Biochemist: This site on a macro domain-containing protein mixes charged, polar and greasy side chains. How does a minibinder cover the greasy ones while repaying the others for the water they lose?

The target sequence is MIKIIEGNIVDAQTDYIIHQVNCQGEMNTGVAKALRDYDEGIYIHYRNVCKLREFNPELLLGTYDEYFIRRKNQEILSLFAQDKYGYDGKQYTDVKAFREGLNFIRQQIPVYWFDADNRPHKTTIALPYKIGCGRGGADWEVVYKIIEEELSSFEVELWKLEEQNV

The starting binder is MSEIFLEVRDEILRTLDRGGAVRIYIMPGFPDIVTVKFFSADGRVTRLPVDSPLSPEELRELYRIAER

The predicted pose of the binder on its target:
């Protein structure tokens, strides 16, 4: 079941946050910047993965980086679904890599987990509303269908930042 | 406690003592296999599928120590 939540995704209390990153080692705008500002370790770890893979999209696209924020009991999953980035309206999101990355994530994370009292909890995942569609330039209808298809076993939240009223 | 439990427990404790973290869960499609995910202090992530039976008491104890 997919829910739309209004607010800053940094505030999500889900087990996982998935966001999109480039293969160039930069988190300077949008959701990526907001996450980096919240916990610099997210960026440091992501950049180290880029360096280990020589910033090579053939080794990065369709994979993801994992960073655990212990104080939130939350993992940040940085999905390599674009090589480069720009501000010119071109499509930078590699839709094939986006699907492959979500499929990989689906196979690697639990549908549910057990707490210290052995009680089951269904896994919750937050993603930015219109992930990959702003500066990444992808079609939201296409991206949303991929999210629905790959993540249907989880409780999914799409976090939409409200337009401020003046 | 079984020998597999003791081995997994010791690895969890070692990971935590070194400043890492651990999560335990069941993967889709493998309901009889508990997976232990290790986050080392240097950022390395590894997964250990425990495909031997663990008793309910053993599983609860692993969860308890993993949350430290």
């Amino acid at each position: 079941m997919i829910k739309i939540i209004e607010g800053n995704i940094v505030d999500a209390q889900t087990d996982y946050i998935i966001h999109q990153v480039n293969c160039q080692g930069e988190m300077n705008t949008g959701v990526a910047k907001a996450l980096r500002d919240y916990d610099e370790g997210i960026y440091i770890h992501y950049r180290n993965v880029c360096k280990l893979r020589e910033f090579n999209p053939e080794l990065l696209l369709g994979t993801y980086d994992e960073y655990f924020i212990r104080r939130k009991n939350q993992e940040i999953l940085s999905l390599f679904a674009q090589d480069k980035y720009g501000y010119d309206g071109k499509q930078y999101t590699d839709v094939k890599a986006f699907r492959e990355g979500l499929n990989f994530i689906r196979q690697q994370i639990p549908v549910y987990w057990f707490d210290a009292d052995n009680r089951p909890h269904k896994t919750t995942i937050a993603l930015p509303y219109k992930i990959g569609c702003g500066r990444g330039g992808a079609d939201w209808e296409v991206v949303y269908k991929i999210i629905e298809e790959e993540l249907s076993s989880f409780e999914v939240e799409l976090w939409k930042l409200e337009e401020q009223n003046v | 406690m079984s020998e597999i439990f003791l081995e997994v427990r010791d690895e969890i404790l070692r990971t935590l003592d070194r400043g890492g973290a651990v999560r335990i869960y069941i993967m889709p499609g493998f309901p009889d296999i508990v997976t232990v995910k290790f986050f080392s202090a240097d950022g390395r992530v590894t997964r250990l599928p425990v495909d031997s039976p663990l008793s309910p008491e053993e599983l609860r104890e692993l969860y308890r120590i993993a949350e430290r």

Structural biologist: Every structure here is computed, and each change in binding reflects a model's judgement of the interface, with nothing measured. Each step alters the parent sequence, the best design so far. The starting binder has no reliable predicted placement on the target.

Biochemist: What do Leu6Glu, Arg23Gln and Tyr63Arg do to the binder?

Structural biologist: They come out behind in the prediction. The substitutions span both helices and the first strand, but neither version docks convincingly, so no contact explains the loss.

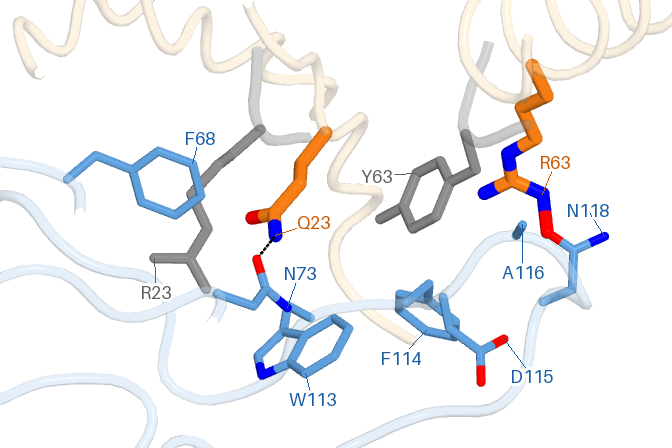
Tyr63Arg and Arg23Gln near target Phe114 and Asn73, with old side chains gray, new ones orange and target residues blue. These views use one predicted model apiece and draw its polar contacts as dashes; some don't hold up in repeat predictions, and the text doesn't count them.

Biochemist: And Phe39Ala with Glu67Ala?

Structural biologist: The prediction is about level. Removing a ring from the second strand and a charge from the tail leaves the binder still unplaced, and the parent sequence stays.

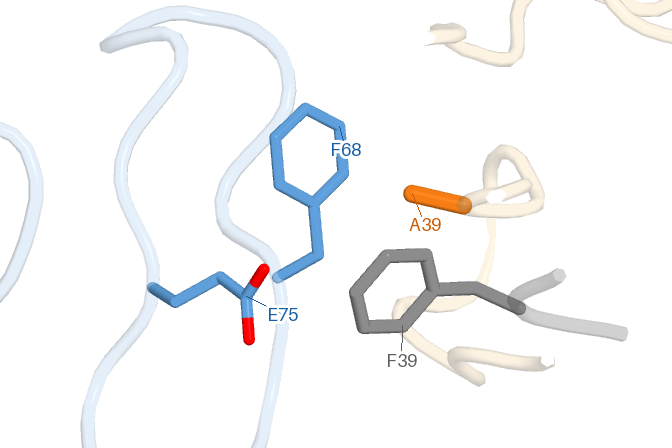
Phe39Ala with target Phe68 and Glu75.

Biochemist: What about Arg23Lys, Tyr25Trp and Lys37Arg?

Structural biologist: The modelled interaction gets weaker. These strand substitutions preserve charge and aromatic character, but there are no trustworthy contacts to compare.

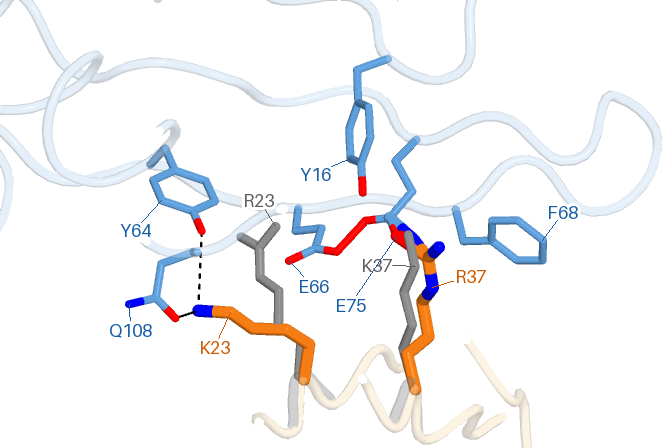
Arg23Lys and Lys37Arg near target Tyr16, Glu66 and Glu75, with the old binder laid onto the new pose.

Biochemist: Lys37Asn alone?

Structural biologist: It is a poorer predicted binder. The second strand trades a long, positive side chain for a short amide, though with docking unresolved I cannot say why that matters.

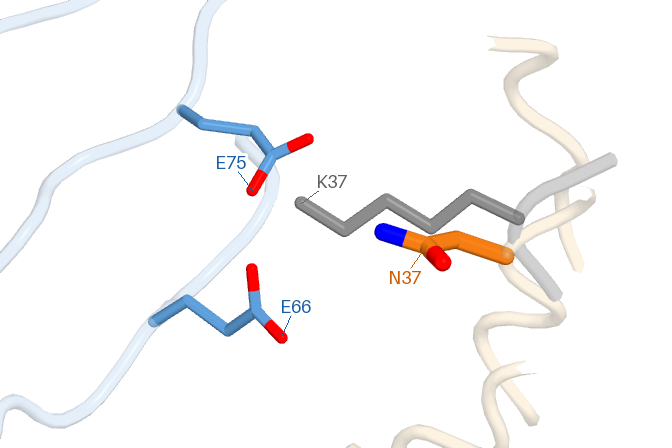
Lys37Asn with target Glu66 and Glu75.

Biochemist: How does Gly29Asp fare?

Structural biologist: It comes out ahead in the prediction and becomes the parent sequence. The binder now has a credible placement, yet Asp29, in a loop, makes no consistent target contact. Replacing flexible glycine may restrict the loop's shape, but that is an inference.

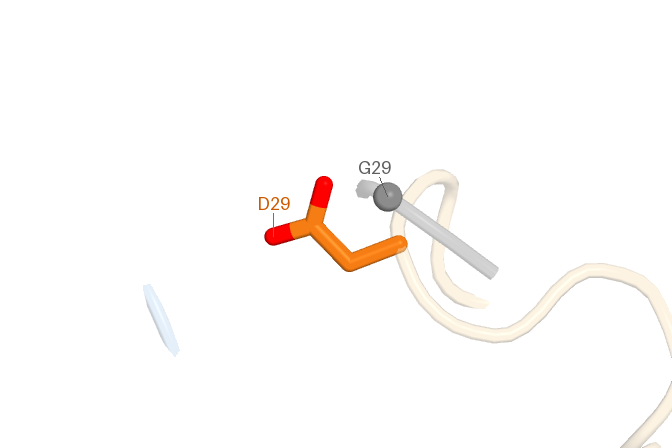
Gly29Asp, with no target residue close enough to be drawn.

Biochemist: Next are Arg23Glu, Ile24Lys, Phe39Asn and Arg47Met.

Structural biologist: Together they are predicted to destabilize the complex, and the placement becomes uncertain. In the parent sequence, Arg23 hydrogen-bonds to target Asn73, Ile24 grazes target Phe114, Phe39 rests on target Phe68 and Glu75, and Arg47 forms a salt bridge with target Glu66. Methionine cannot make that bridge and asparagine offers less packing surface, but no substitution can be singled out.

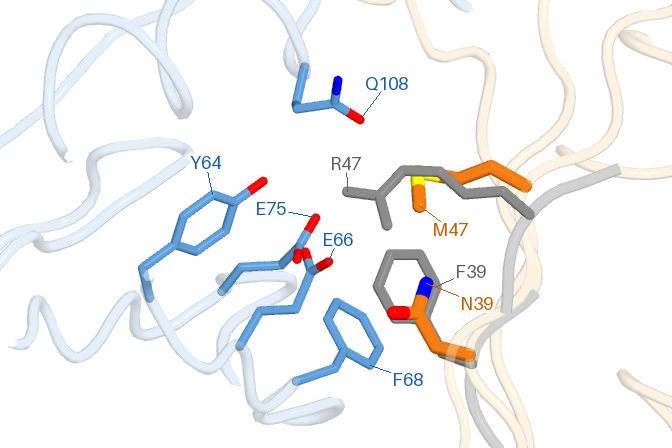
Arg47Met and Phe39Asn near target Glu66, Phe68 and Glu75, laid onto the earlier pose.

Biochemist: What happens with Lys37Gln, Arg44Lys and Arg47Lys?

Structural biologist: The modelled interaction weakens, with no dependable docking left. In the parent sequence, Lys37 pairs with target Glu66 and Glu75, Arg47 shares that glutamate at 66, and Arg44 only brushes target His45. Glutamine removes a charge facing this acidic patch, while lysine lacks arginine's broad hydrogen-bonding head. Either could contribute.

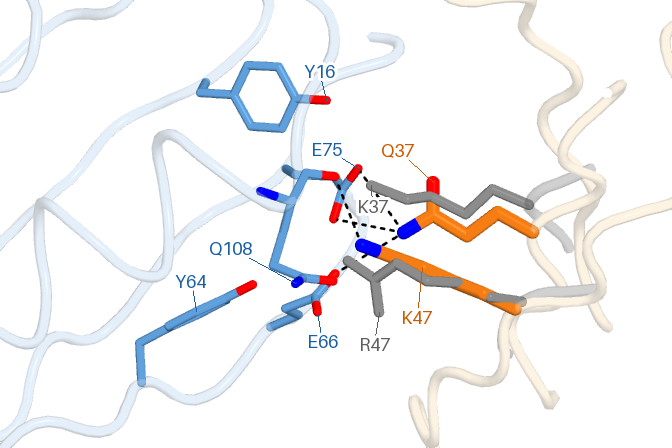
Lys37Gln and Arg47Lys near target Glu66, Glu75 and Gln108.

Biochemist: And Arg23Gln by itself?

Structural biologist: It falls behind in the prediction, and the binder loses its defined position. Arg23, on the first strand, hydrogen-bonds to both the side chain and backbone of target Asn73. Shorter, neutral glutamine probably cannot replace those bonds in this parent sequence.

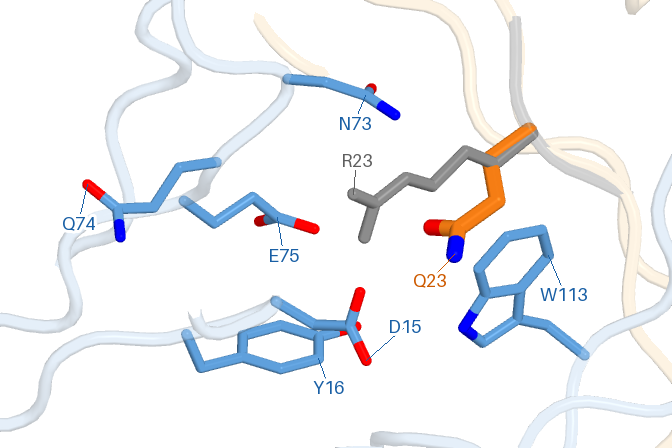
Arg23Gln near target Asp15, Asn73 and Trp113, laid onto the earlier pose.

Biochemist: What of Ala21Trp, Tyr25Trp and Glu67His?

Structural biologist: That is a far poorer predicted binder, with no clear placement. In the parent sequence, Ala21 lies against target Phe68, Tyr25 against target Pro110, and Glu67 against target Ala116. Tryptophans may crowd the first strand's contacts, particularly where only a methyl group sits.

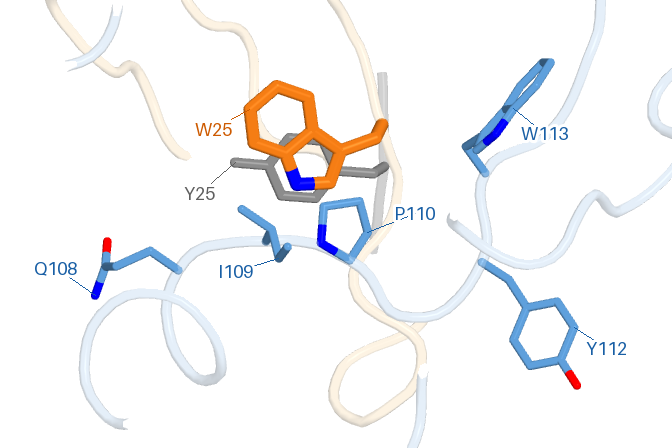
Tyr25Trp near target Ile109, Pro110 and Trp113.

Biochemist: Then Met27Pro, Asp42Asn and Tyr63Trp?

Structural biologist: The prediction puts them behind, and docking is unresolved. Met27 covers target Ile109 and Pro110 from a loop, Tyr63 leans on target Phe114 from the second helix, and Asp42 has no regular partner. Proline could bend the loop away, or tryptophan could fit badly.

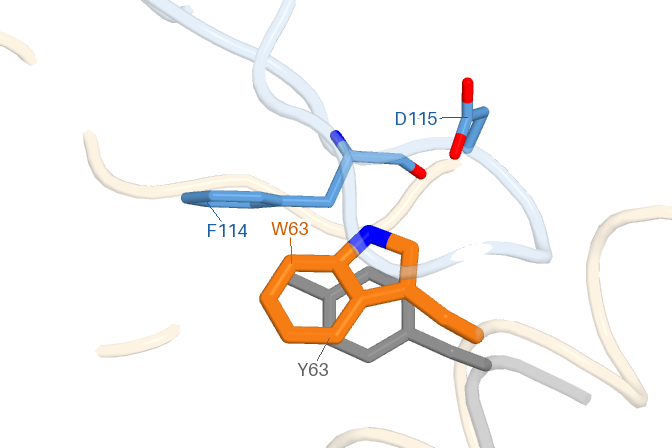
Tyr63Trp with target Phe114 and Asp115.

Biochemist: How about Phe39Asn, Asp42Ile, Gly43Tyr and Arg44Leu?

Structural biologist: The modelled interaction gets much weaker, and the arrangement becomes unreliable. The ring that lies on target Phe68 and Glu75 is gone. Binder Gly43 and Arg44 only skim target Glu66 and His45, respectively, but bulky replacements around the turn into the third strand may also distort the binder.

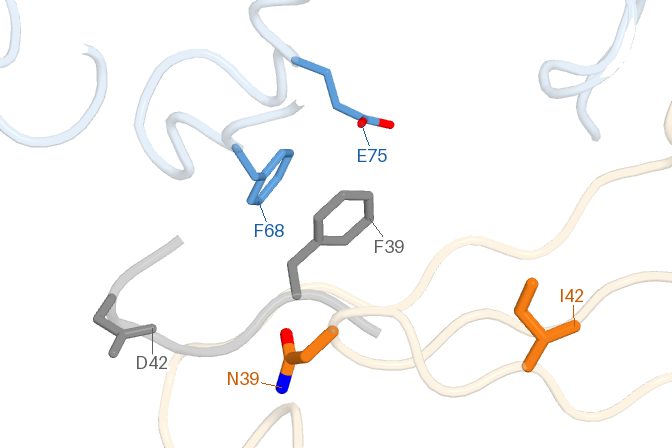
Phe39Asn and Asp42Ile near target Phe68 and Glu75, laid onto the earlier pose.

Biochemist: And Ala21Ser, Arg23Glu and Val45Glu?

Structural biologist: They are predicted to destabilize the complex greatly, leaving no settled placement. Binder Val45 sits against target Glu66, so glutamate there would bring like charges together. The binder also loses the arginine that bonds to target Asn73, and its contact with target Phe68 at position 21 turns polar. All are plausible costs.

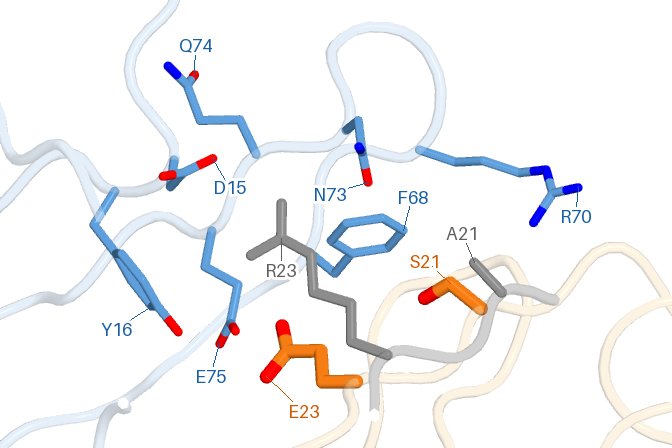
Arg23Glu and Ala21Ser near target Phe68, Asn73 and Glu75, laid onto the earlier pose.

Biochemist: What comes of Glu11Arg, Met27Leu, Phe39Tyr and Glu67Phe?

Structural biologist: The modelled interaction gets stronger, and all are carried forward. Leu27 packs against target Gln108 and Ile109, where methionine covers Ile109 and Pro110. Tyr39 keeps the ring on target Phe68 and Glu75. Phe67 extends the tail's contact from target Ala116 to Trp113 and Asp115, and the binder's Gly19 backbone gains a hydrogen bond to target Arg70. Position 11 has no lasting contact either way. Broader packing may help, but the credit is shared.

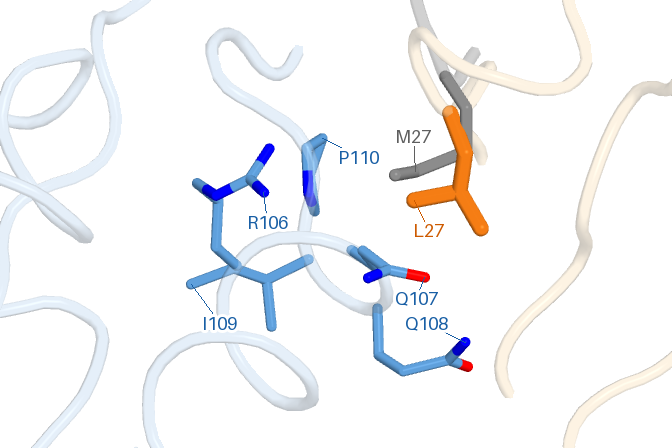
Met27Leu near target Gln108, Ile109 and Pro110.

Biochemist: Now Val22Ala, Arg44Thr and Tyr63Arg?

Structural biologist: This is a better predicted binder and the new parent sequence. Arg63 keeps tyrosine's contact with target Phe114 and adds a hydrogen bond to target Asn118, as suits a long chain with a polar tip. Position 22 stays out of steady contact, and Thr44 still just brushes target His45. Elsewhere, binder Tyr25 gains packing on target Trp113, and Arg47 bonds to target Gln108. Tyr63Arg also appears in a losing set earlier, so its own contribution is uncertain.

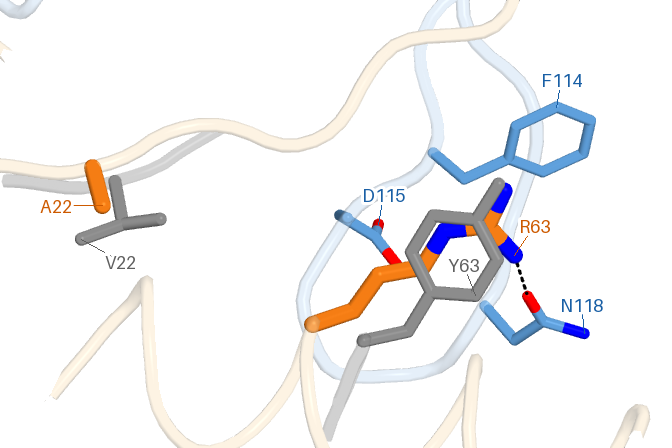
Tyr63Arg and Val22Ala near target Phe114, Asp115 and Asn118.

Biochemist: What about Lys37His, Gly43Asn and Arg63Trp?

Structural biologist: They come out far behind in the prediction, without a credible docking. Short, mostly neutral histidine is ill suited to Lys37's salt bridges with target Glu66 and Glu75. Tryptophan may not reproduce Arg63's bond to target Asn118, and asparagine adds bulk where Gly43 skirts target His45, Glu66 and Tyr67.

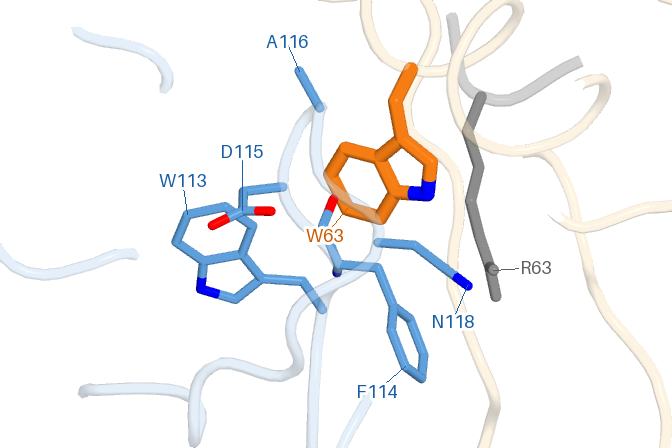
Arg63Trp near target Trp113, Phe114 and Asn118.

Biochemist: And Tyr25Ile, Pro28Ile and Arg63Met?

Structural biologist: The modelled interaction is far weaker, although the binder stays docked. Ile25 keeps target Pro110 but loses tyrosine's hydrogen bond to target Tyr16 and packing on Trp113. Ile28 touches target Val111 as proline does, and Met63 keeps target Phe114 but cannot bond to Asn118. Binder Arg47 lets go of target Gln108 and Leu27 of target Pro110, while Arg23 gains a bond to the target's Asn73 backbone. Lost hydrogen bonds or a looser loop could be responsible.

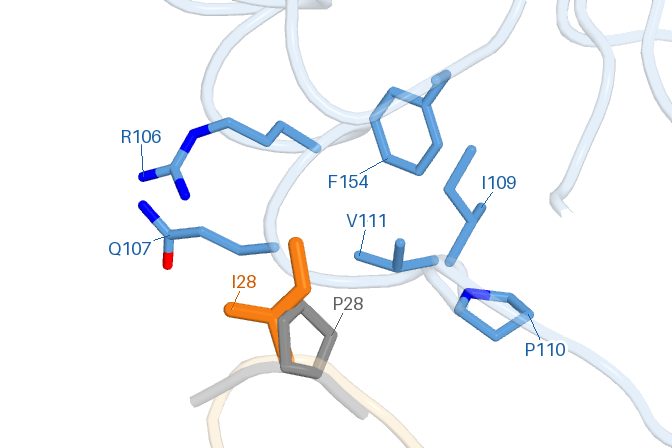
Pro28Ile near target Gln107, Pro110 and Val111.

Biochemist: How do Arg23Gln and Tyr25Val do together?

Structural biologist: They are predicted to stabilize the complex, and both are kept. Gln23 gives up the bond to target Asn73 and merely grazes target Trp113. Val25 holds target Pro110 but loses Tyr16 and Trp113. The gains lie elsewhere: binder Lys37 hydrogen-bonds to target Tyr16, Gly43 pairs backbone to backbone with target Phe68, and Arg47 bonds to the target's Gln108 backbone. Meanwhile, Lys37 loses target Glu66, Leu27 loses target Pro110, and Phe67 loses target Trp113.

Smaller side chains may let the binder's sheet settle differently. Arg23Gln alone falls behind in an earlier parent sequence, so its effect seems to depend on context. Ile25 sheds the same contacts as Val25, so those losses alone probably do not explain the previous step.

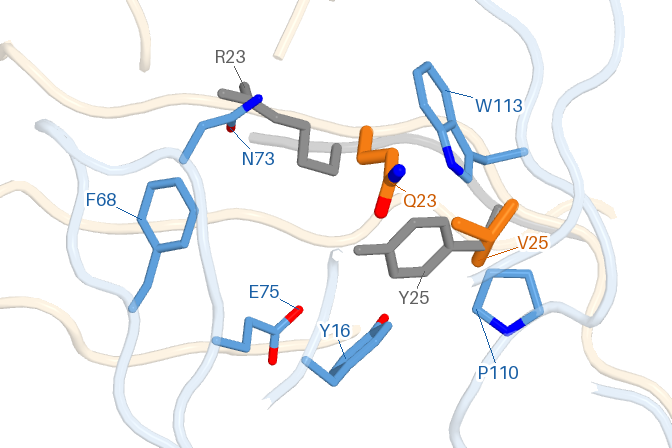
Tyr25Val and Arg23Gln near target Tyr16, Asn73, Pro110 and Trp113.

Biochemist: What do Gly19Phe, Pro28Phe and Asp29Glu give?

Structural biologist: A much poorer predicted binder, whose placement is no longer clear. In the parent sequence, Gly19's backbone bonds to target Arg70, Pro28 nestles against target Gln107 and Val111, and Asp29 now forms a salt bridge with target Arg106. Replacing glycine and proline may reshape both loops, and glutamate's extra length could misplace the charge.

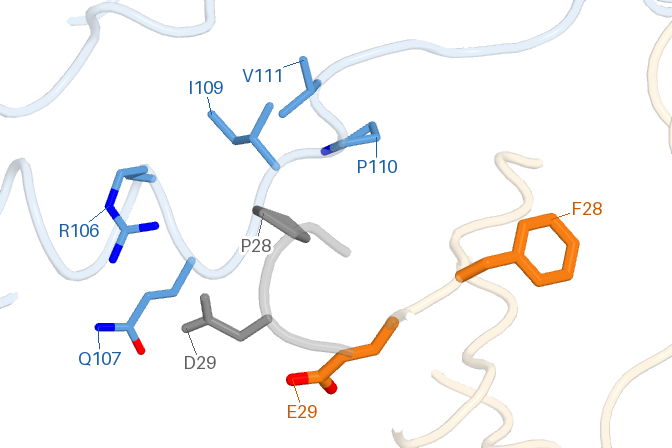
Pro28Phe and Asp29Glu near target Arg106, Gln107 and Val111, laid onto the earlier pose.

Biochemist: Which design is best overall?

Structural biologist: The parent sequence that comes from Arg23Gln and Tyr25Val. It is far ahead of the start in the prediction, with a confidently modelled interface.

Its sequence is MSEIFLEVRDRILRTLDRGGAAQIVILPDFPDIVTVKFYSADGTVTRLPVDSPLSPEELRELRRIAFR

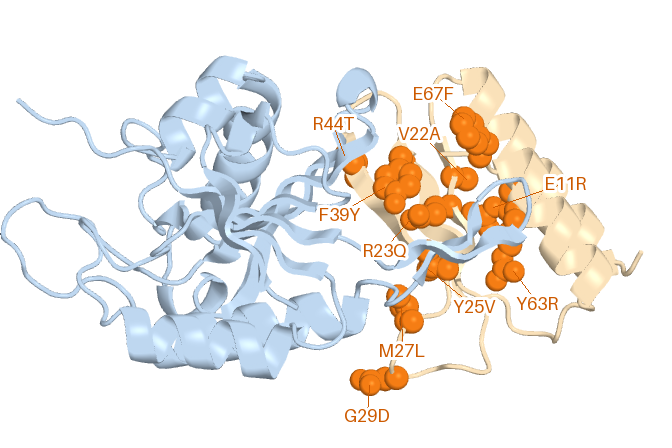
The final complex, with the target pale blue, the binder pale orange and side chains that differ from the start as orange spheres.

Biochemist: So what does this target want from a binder?

Structural biologist: The predictions favor positive side chains facing its acidic strands: binder Lys37 for target Glu75 and Tyr16, and Arg47 for target Glu66 and Gln108. The binder's terminal Arg68, never substituted, also pairs with target Glu75 and bonds to target Asp15 and Asn73. Between these charges, binder Tyr39 offers a ring to target Phe68 and a hydrogen bond to target Glu75.

Along target residues 107 to 111, they favor modest nonpolar side chains, the binder's Val25, Leu27 and Pro28, with Asp29 meeting target Arg106. Binder Arg63 supplies both packing on target Phe114 and a polar tip for target Asn118. Glycines at binder positions 19, 20 and 43 contribute backbone hydrogen bonds, the first pair to target Arg70 and the last to target Phe68.

They disfavor sets that remove the charge at binder positions 37 or 47, put an acid at 45, shrink 39 to asparagine, place tryptophan at 21, 25 or 63, or replace Gly19, Gly43 or Pro28. Most of that evidence comes from combined substitutions, so the predictions support the overall pattern more firmly than any single choice.